Researcher: The target is a Bacteroidales helix-turn-helix regulatory protein of the AraC family.

Target sequence: MSSTAYSSTNSTVESNEPVSKVYTYLFNHYKEKITLREIADYVKQNPSALCRYFRQRTDKSIFQCLAEIRVEHACKLLSYSNLSVSQIAYESGYGNVPYFIKQFESVTQHTPKEYRNQIENIK

Starting nanobody: QVQLVETGGGSVQAGDSLTLSCAASERISNLFILGWYRQVPGKEREPVAALFVFGGIPNYADSVEGRFTISRDNAKNTMYLRMSSLKPEDTAVYYCAAKSKSNRRGEFDYWGQGTQVTVSS

Folding the sequences together gives this model.
């Protein structure tokens, strides 16, 4: 799925690979609300087929990968900024702080507060 | 139970580089934090560097920032501390350490036996 005006064959591996395209979309849009339809339109695949293909190749759902991308960004903000947990939730694509904390804990096994406390212990 | 074994210590001159290795008995990708500590005789053990496994985020003590680099190789199940621009003040026993995801307390769960680094002026 490349445009005819620009061939991605010279830009390297993965330019037409559906999993790679899903990740490209997620990395560019994780701070925003994302729907499966939007991802499927970008990849130019049927939504149900894309979900099955993605899980087969990665052993994860697309939205599990989105959560990991968002939480990874949150970890960087916890480590390298003084932003509040609420501000970090917003900056990571979450509009609901309690939901962010649950997602963060699901991915990292720790709350954002516990995570930040570990950094202080190292310094 | 994770067992950690340090290698790569030794004697070097000020300004030299040295890389420490720490092999783990279990998958380091399943841990929360990987770390290096050091201890000078008569002083408390102090943190040197830590790597948050998720995201690969390093943190360093101020005294080594810019000179030391913590890293890992999941395939070899090994973490590393690359030490450059070494100073006599870096002379210590270096310990690798790890903290499991289930440990929500401040202290690390697993410790190596230590490897001596001596930096001569």
């Amino acid at each position: 799925m490349s445009s005819t005006a620009y061939s991605s064959t010279n830009s390297t591996v993965e330019s037409n690979e559906p999993v790679s395209k899903v990740y490209t979309y997620l990395f560019n849009h994780y701070k925003e609300k994302i729907t499966l339809r939007e991802i499927a339109d970008y990849v130019k695949q049927n939504p149900s087929a894309l979900c099955r293909y993605f899980r087969q190749r990665t052993d994860k759902s697309i939205f599990q990968c989105l959560a990991e991308i968002r939480v990874e960004h949150a970890c960087k903000l916890l480590s390298y900024s003084n932003l509040s947990v609420s501000q970090i939730a917003y900056e990571s694509g979450y509009g609901n702080v309690p939901y962010f904390i649950k997602q963060f804990e699901s991915v990292t096994q720790h709350t954002p507060k516990e995570y930040r406390n570990q950094i202080e212990n190292i310094k | 139970q994770v067992q950690l074994v340090e290698t790569g210590g030794g004697s070097v001159q000020a300004g030299d580089s040295l890389t420490l290795s720490c092999a783990a008995s279990e998958r380091i990708s399943n841990l929360f934090i990987l770390g290096w500590y050091r201890q000078v005789p008569g002083k408390e053990r102090e943190p040197v560097a830590a790597l948050f496994v998720f995201g690969g985020i390093p943190n360093y003590a101020d005294s080594v920032e810019g000179r030391f680099t913590i890293s890992r190789d999941n395939a070899k199940n090994t973490m590393y501390l690359r030490m450059s621009s070494l100073k006599p003040e870096d002379t210590a026993v270096y310990y690798c350490a790890a903290k499991s995801k289930s440990n929500r307390r401040g202290e690390f769960d697993y410790w190596g036996q230590g490897t001596q680094v001596t930096v001569s002026s």

Modeller: All structures and outcomes here come from computation, with nothing measured in an assay.

Researcher: Numbering sequentially along each chain, how is predicted binding affected by p.Phe54Trp in the nanobody's CDR2?

Modeller: Negatively. Phe54 lies against the target's Glu68, Val71, Glu72, Cys75 and Val107. Tryptophan gains Thr108 and a backbone hydrogen bond to the target's Tyr115, but loses Val71 and Cys75, and other binder contacts rearrange. The larger ring may fit this partly hydrophobic patch less well. The starting design remains the incumbent.

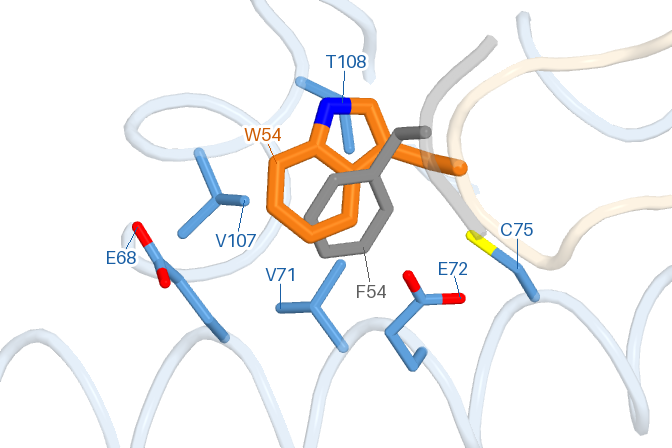
Binder mutation p.Phe54Trp, with the old side chain gray, the new one orange and target residues, including Val71, Cys75 and Val107, blue. Each close-up shows one of several predicted models, with close polar atoms joined by dashes; the text counts only contacts that most of the models share.

Researcher: Does p.Ile57Tyr, also in CDR2, do anything to predicted binding?

Modeller: Yes, it weakens it. Ile57 rests on the target's Cys75, Lys76 and Tyr80. Tyrosine keeps these and adds Glu72, so the contacts don't explain the decline. Isoleucine stays.

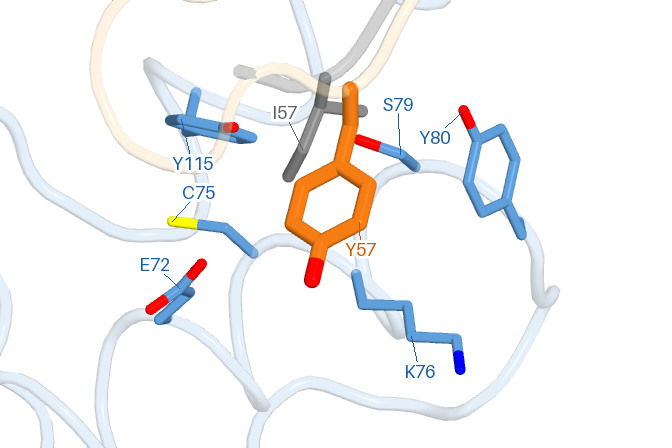
Binder mutation p.Ile57Tyr near the target's Glu72, Cys75, Lys76 and Tyr80.

Researcher: Briefly: p.Phe32Glu + p.Asn103Gly and modelled binding?

Modeller: Impairs it severely, and the complex can't be placed reliably. In the incumbent, Phe32 of CDR1 meets the target's His110, Tyr115 and Gln118, while Asn103 of CDR3 makes a backbone hydrogen bond to His110. Glutamate replaces an aromatic surface with a charge, and glycine may loosen the loop. Either could be responsible, and both are dropped.

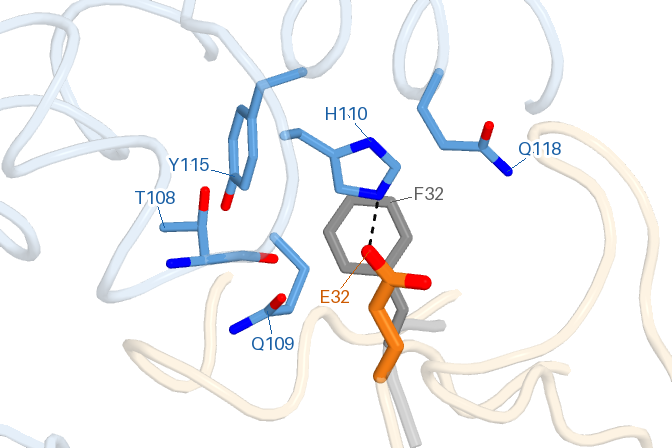
Binder mutation p.Phe32Glu beside the target's His110, Tyr115 and Gln118.

Researcher: What is the expected affinity change for the p.Phe32Tyr variant?

Modeller: An increase. Tyrosine keeps the ring against the target's His110 and Tyr115, though it gives up Gln118, and the binder's Lys99 also stops packing there. A hydroxyl may suit these fairly polar surroundings, but no new contact accounts for the gain. This design becomes the incumbent.

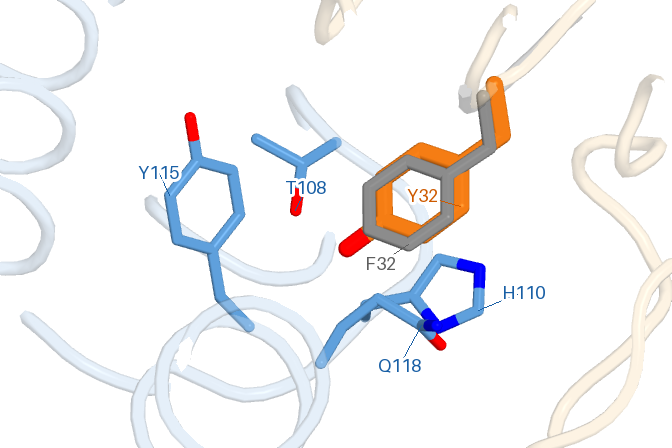
Binder mutation p.Phe32Tyr with the target's His110, Tyr115 and Gln118.

Researcher: Categorise p.Ala50Ile in CDR2 by its prediction: affinity-enhancing, affinity-reducing or affinity-neutral.

Modeller: Affinity-enhancing. Alanine touches only the target's Ile122, whereas isoleucine also reaches Gln118, plausibly filling spare room along that helix. The target's Lys123 gains a backbone hydrogen bond from the binder's Tyr60 and a salt bridge with its Glu65. The binder's Arg104 now packs against the target's Glu114, while binder Asn59 leaves Ile122. Ile50 joins Tyr32 in the incumbent.

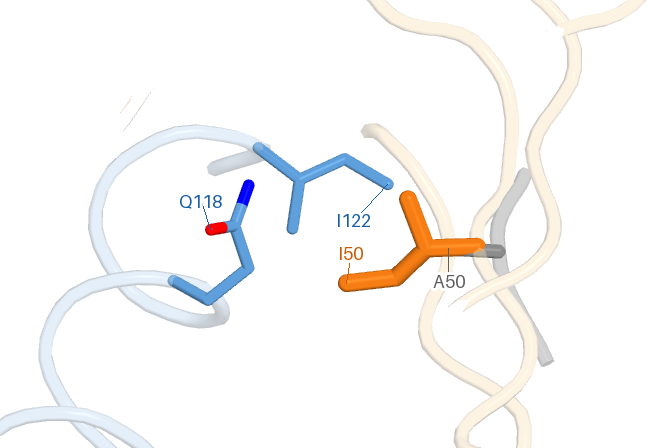
Binder mutation p.Ala50Ile next to the target's Gln118 and Ile122.

Researcher: How is predicted binding affected by p.Ile57Trp + p.Lys101Tyr?

Modeller: Very negatively, with no dependable binding arrangement. Ile57 normally sits against the target's Cys75, Lys76 and Tyr80. Lys101, in CDR3, lies along the target's Gln109 and makes a backbone hydrogen bond to His110. Bulky rings might crowd either site, but their effects can't be separated. Neither is kept.

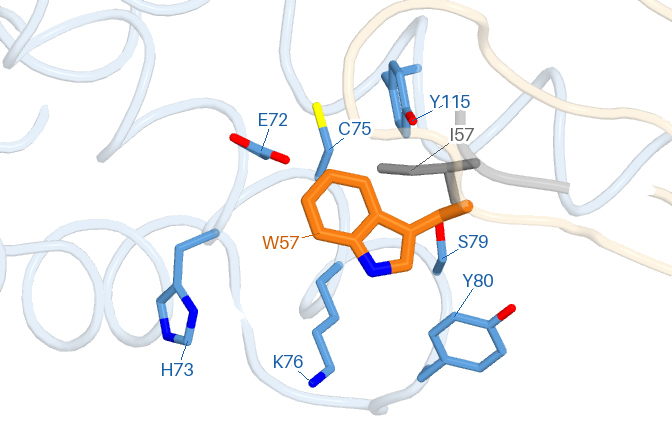
Binder mutation p.Ile57Trp among the target's Cys75, Lys76, Ser79 and Tyr80.

Researcher: With Tyr32 and Ile50 in place, does p.Phe54Trp do anything to predicted binding?

Modeller: Yes, it weakens it greatly. Tryptophan touches the same target residues as phenylalanine: Glu68, Val71, Glu72, Cys75 and Val107. The contacts leave the drop unexplained, and show that keeping the same neighbours doesn't guarantee an equally good fit. Phe54 stays.

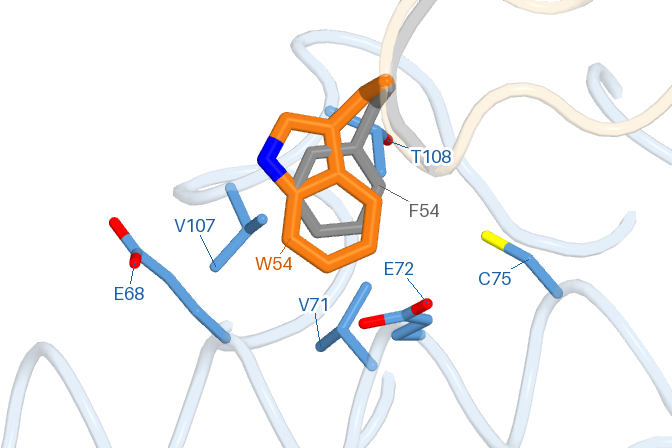
Binder mutation p.Phe54Trp against the target's Glu68, Val71, Glu72, Cys75 and Val107.

Researcher: Briefly: p.Pro58Phe + p.Lys101Gln and modelled binding?

Modeller: Impairs it badly, leaving the nanobody's placement uncertain. Pro58 in CDR2 has a backbone hydrogen bond to the target's Tyr80, and Lys101 engages the target's Gln109 and His110. Removing proline frees the backbone, while glutamine removes a positive charge. Both failed pairs involving Lys101 include another mutation, so lysine isn't shown to be essential. The incumbent stands.

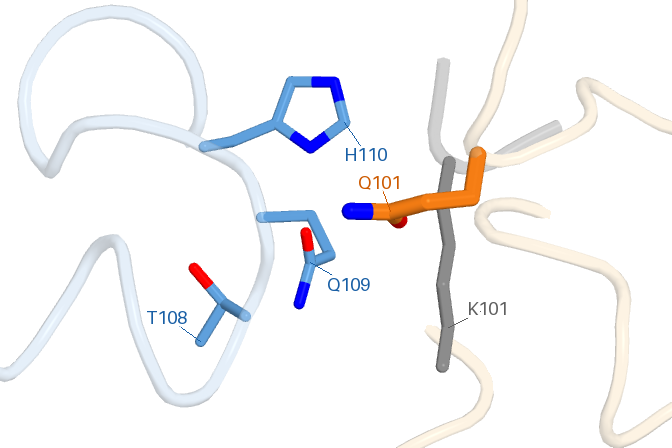
Binder mutation p.Lys101Gln, laid onto the earlier design's pose, near the target's Thr108, Gln109 and His110.

Researcher: What is the expected affinity change for the p.Phe54Tyr variant?

Modeller: A large decrease, and no trustworthy model of the complex emerges. The only addition is a hydroxyl, on a ring that sits by the target's Val71, Cys75 and Val107. Burying a polar group there may be costly, though there are no reliable new contacts to check that against. We keep phenylalanine.

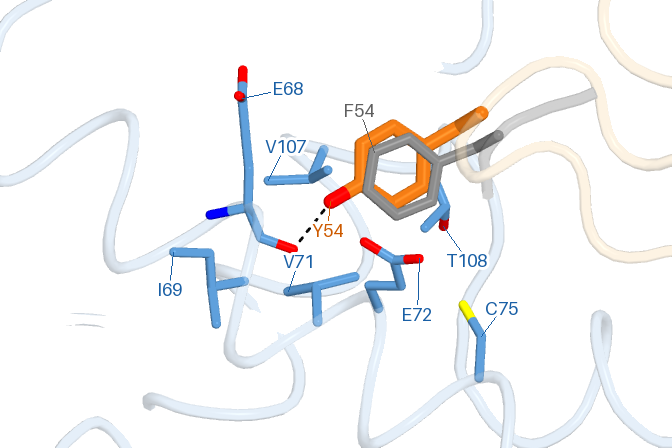
Binder mutation p.Phe54Tyr beside the target's Glu68, Val71, Cys75 and Val107.

Researcher: Categorise the prediction for p.Ile33Tyr + p.Phe52Trp: affinity-enhancing, affinity-reducing or affinity-neutral.

Modeller: Strongly affinity-reducing, with the binding geometry unresolved. Ile33 in CDR1 touches the target's Gln118, and Phe52 in CDR2 covers Tyr115, Gln118 and Ile119. Enlarging both against the same helix may overfill the space, although either alone could be the problem. Both are discarded.

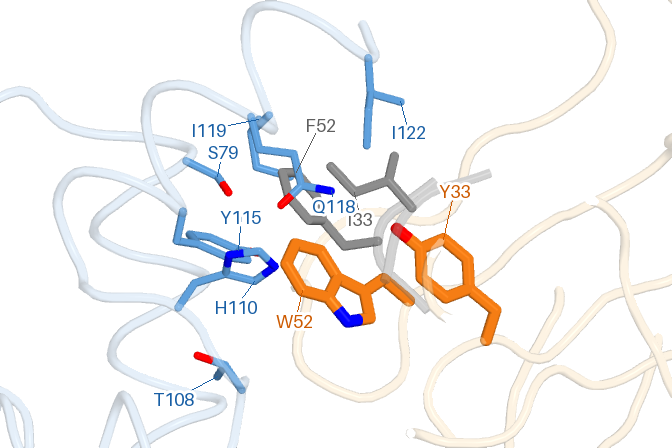
Binder mutations p.Ile33Tyr + p.Phe52Trp facing the target's Tyr115, Gln118, Ile119 and Ile122.

Researcher: How is predicted binding affected by p.Asn59Trp in CDR2?

Modeller: Negatively. Asparagine touches the target's Ile119, whereas tryptophan reaches Ile122 and Lys123, and the nanobody shifts. Binder Tyr32 gains a hydrogen bond and packing with Gln118, and Phe52 reaches Ile122. However, binder Ile33 and Ile50 lose Gln118, and framework Pro47 loses Ile122. The big ring seems to displace useful packing, so Asn59 stays.

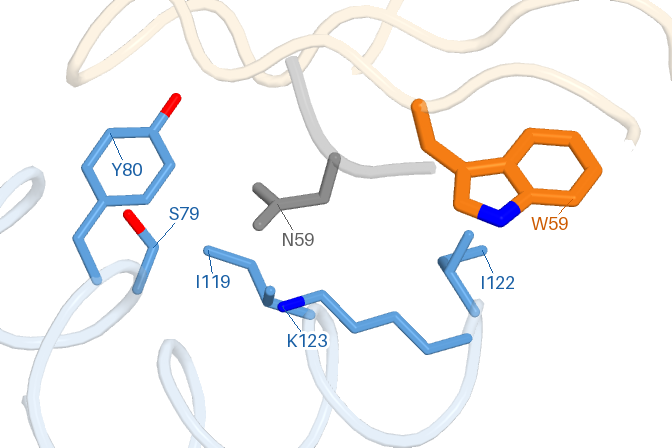
Binder mutation p.Asn59Trp near the target's Ile119, Ile122 and Lys123.

Researcher: Does p.Ile33Leu + p.Gly55Pro do anything to predicted binding?

Modeller: Yes, it strengthens it. Leucine keeps isoleucine's contact with the target's Gln118. Gly55 in CDR2 only grazes the target's Glu72, while proline rests against Glu72 and Cys75 and may stiffen the loop. Binder Phe54 trades Cys75 for Thr108, and binder Gly106 gains a backbone hydrogen bond to Gln118. The backbone bonds from binder Pro58 and Tyr60 to the target's Tyr80 and Lys123 disappear. Neither mutation can be credited alone, and both enter the incumbent.

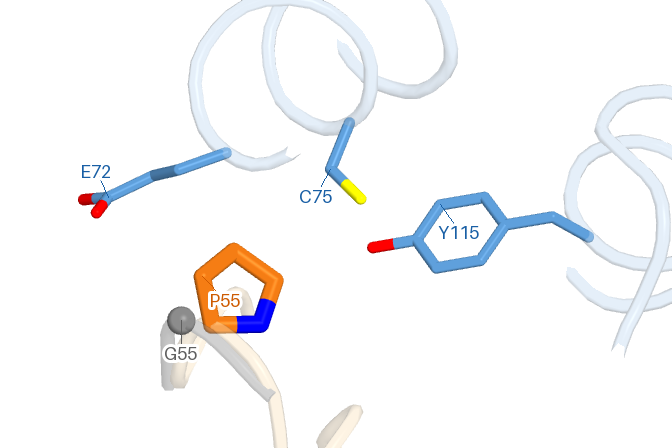
Binder mutation p.Gly55Pro with the target's Glu72, Cys75 and Tyr115.

Researcher: Briefly: p.Asn103His and modelled binding?

Modeller: Impairs it. Asn103's backbone hydrogen bond to the target's His110 gives way to marginal contact, and binder Asn59 loses a hydrogen bond it makes to the target's Ser79 in the incumbent. Since the bond at 103 involves the backbone, asparagine may help by supporting the shape of CDR3. It is retained.

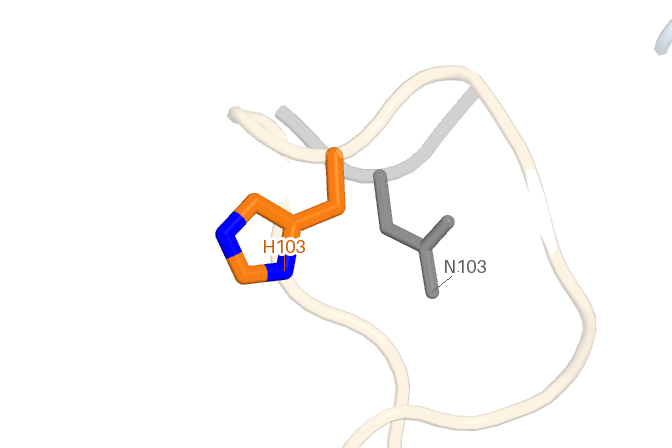
Binder mutation p.Asn103His, with no target residue close enough to be drawn.

Researcher: What is the expected affinity change for the p.Phe54Tyr + p.Asn103Thr variant?

Modeller: A decrease. Tyr54 hydrogen-bonds to the backbone of the target's Glu68 and keeps Val107 and Thr108, but loses phenylalanine's packing with Val71 and Glu72. Thr103 forfeits the backbone bond to the target's His110 and scarcely reaches it. The new bond apparently doesn't compensate, though the blame can't be divided. The incumbent is unchanged.

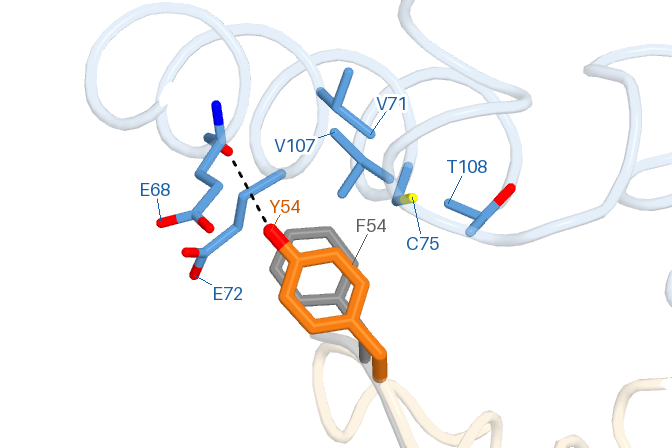
Binder mutation p.Phe54Tyr among the target's Glu68, Val71, Glu72, Val107 and Thr108.

Researcher: Categorise the prediction for p.Phe54Trp, now alongside Leu33 and Pro55: affinity-enhancing, affinity-reducing or affinity-neutral.

Modeller: Roughly affinity-neutral. Tryptophan keeps phenylalanine's contacts with the target's Val71, Glu72, Val107 and Thr108, and adds Glu68. The ring may have more room in this background, so its earlier penalty seems to depend on context. With no clear gain, Phe54 stays.

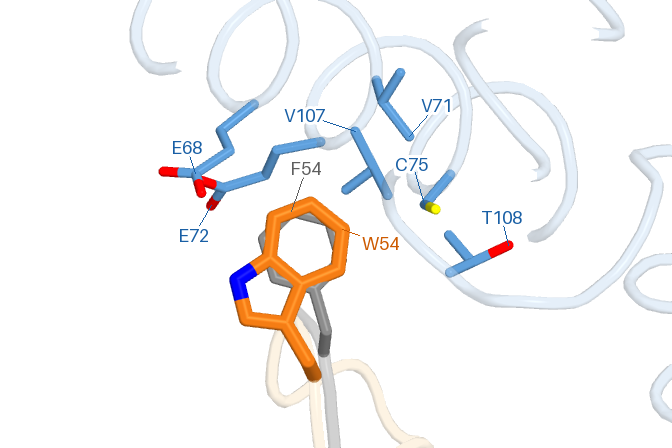
Binder mutation p.Phe54Trp by the target's Glu68, Val71, Glu72, Val107 and Thr108.

Researcher: Which design is best overall?

Modeller: The incumbent, carrying p.Phe32Tyr + p.Ile33Leu + p.Ala50Ile + p.Gly55Pro. It is predicted to bind far better than the start, with a confidently modelled interface.

Final nanobody: QVQLVETGGGSVQAGDSLTLSCAASERISNLYLLGWYRQVPGKEREPVAILFVFPGIPNYADSVEGRFTISRDNAKNTMYLRMSSLKPEDTAVYYCAAKSKSNRRGEFDYWGQGTQVTVSS

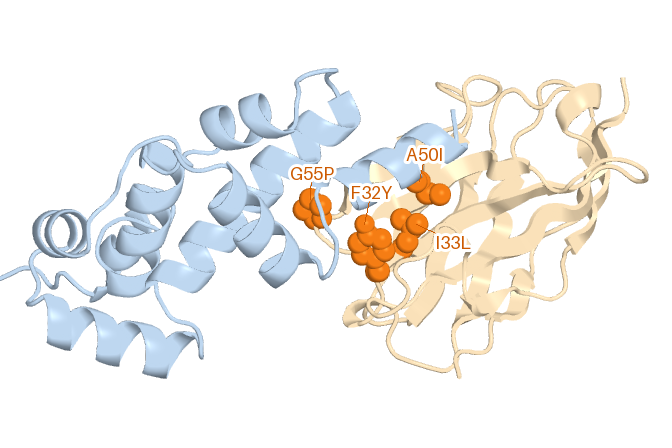
The whole final complex, with the target pale blue, the binder pale orange and side chains that differ from the start as orange spheres.

Researcher: What does this target want from a binder?

Modeller: The predictions favour closely fitted, mostly hydrophobic side chains against its helices. The target's Tyr115, Gln118, Ile119 and Ile122 are covered by the binder's Leu33, Pro47, Ile50 and Phe52, with isoleucine preferred to alanine at 50. The patch formed by the target's Val71, Glu72, Cys75, Lys76, Tyr80, Val107 and Thr108 suits phenylalanine at 54 and isoleucine at 57. Proline fits at 55, though it is only assessed together with Leu33.

The polar side takes binder Tyr32 against the target's His110, with Asn103 preserving a backbone bond there and Lys101 beside Gln109. Binder Asn59 hydrogen-bonds to the target's Ser79, and Lys99 to Gln118. Binder Arg104 supplies a positive charge for the target's Glu105 and Glu114, although that position is never varied.

The predictions argue against tyrosine at 54 or 57, tryptophan at 59 and histidine at 103, while tryptophan at 54 is neutral at best. Glutamate at 32, enlarging 33 and 52, and replacing 58 or 101 are suspect, but only from paired mutations. Overall, they favour modest changes that fill space and preserve the existing fit over larger rings at these sites.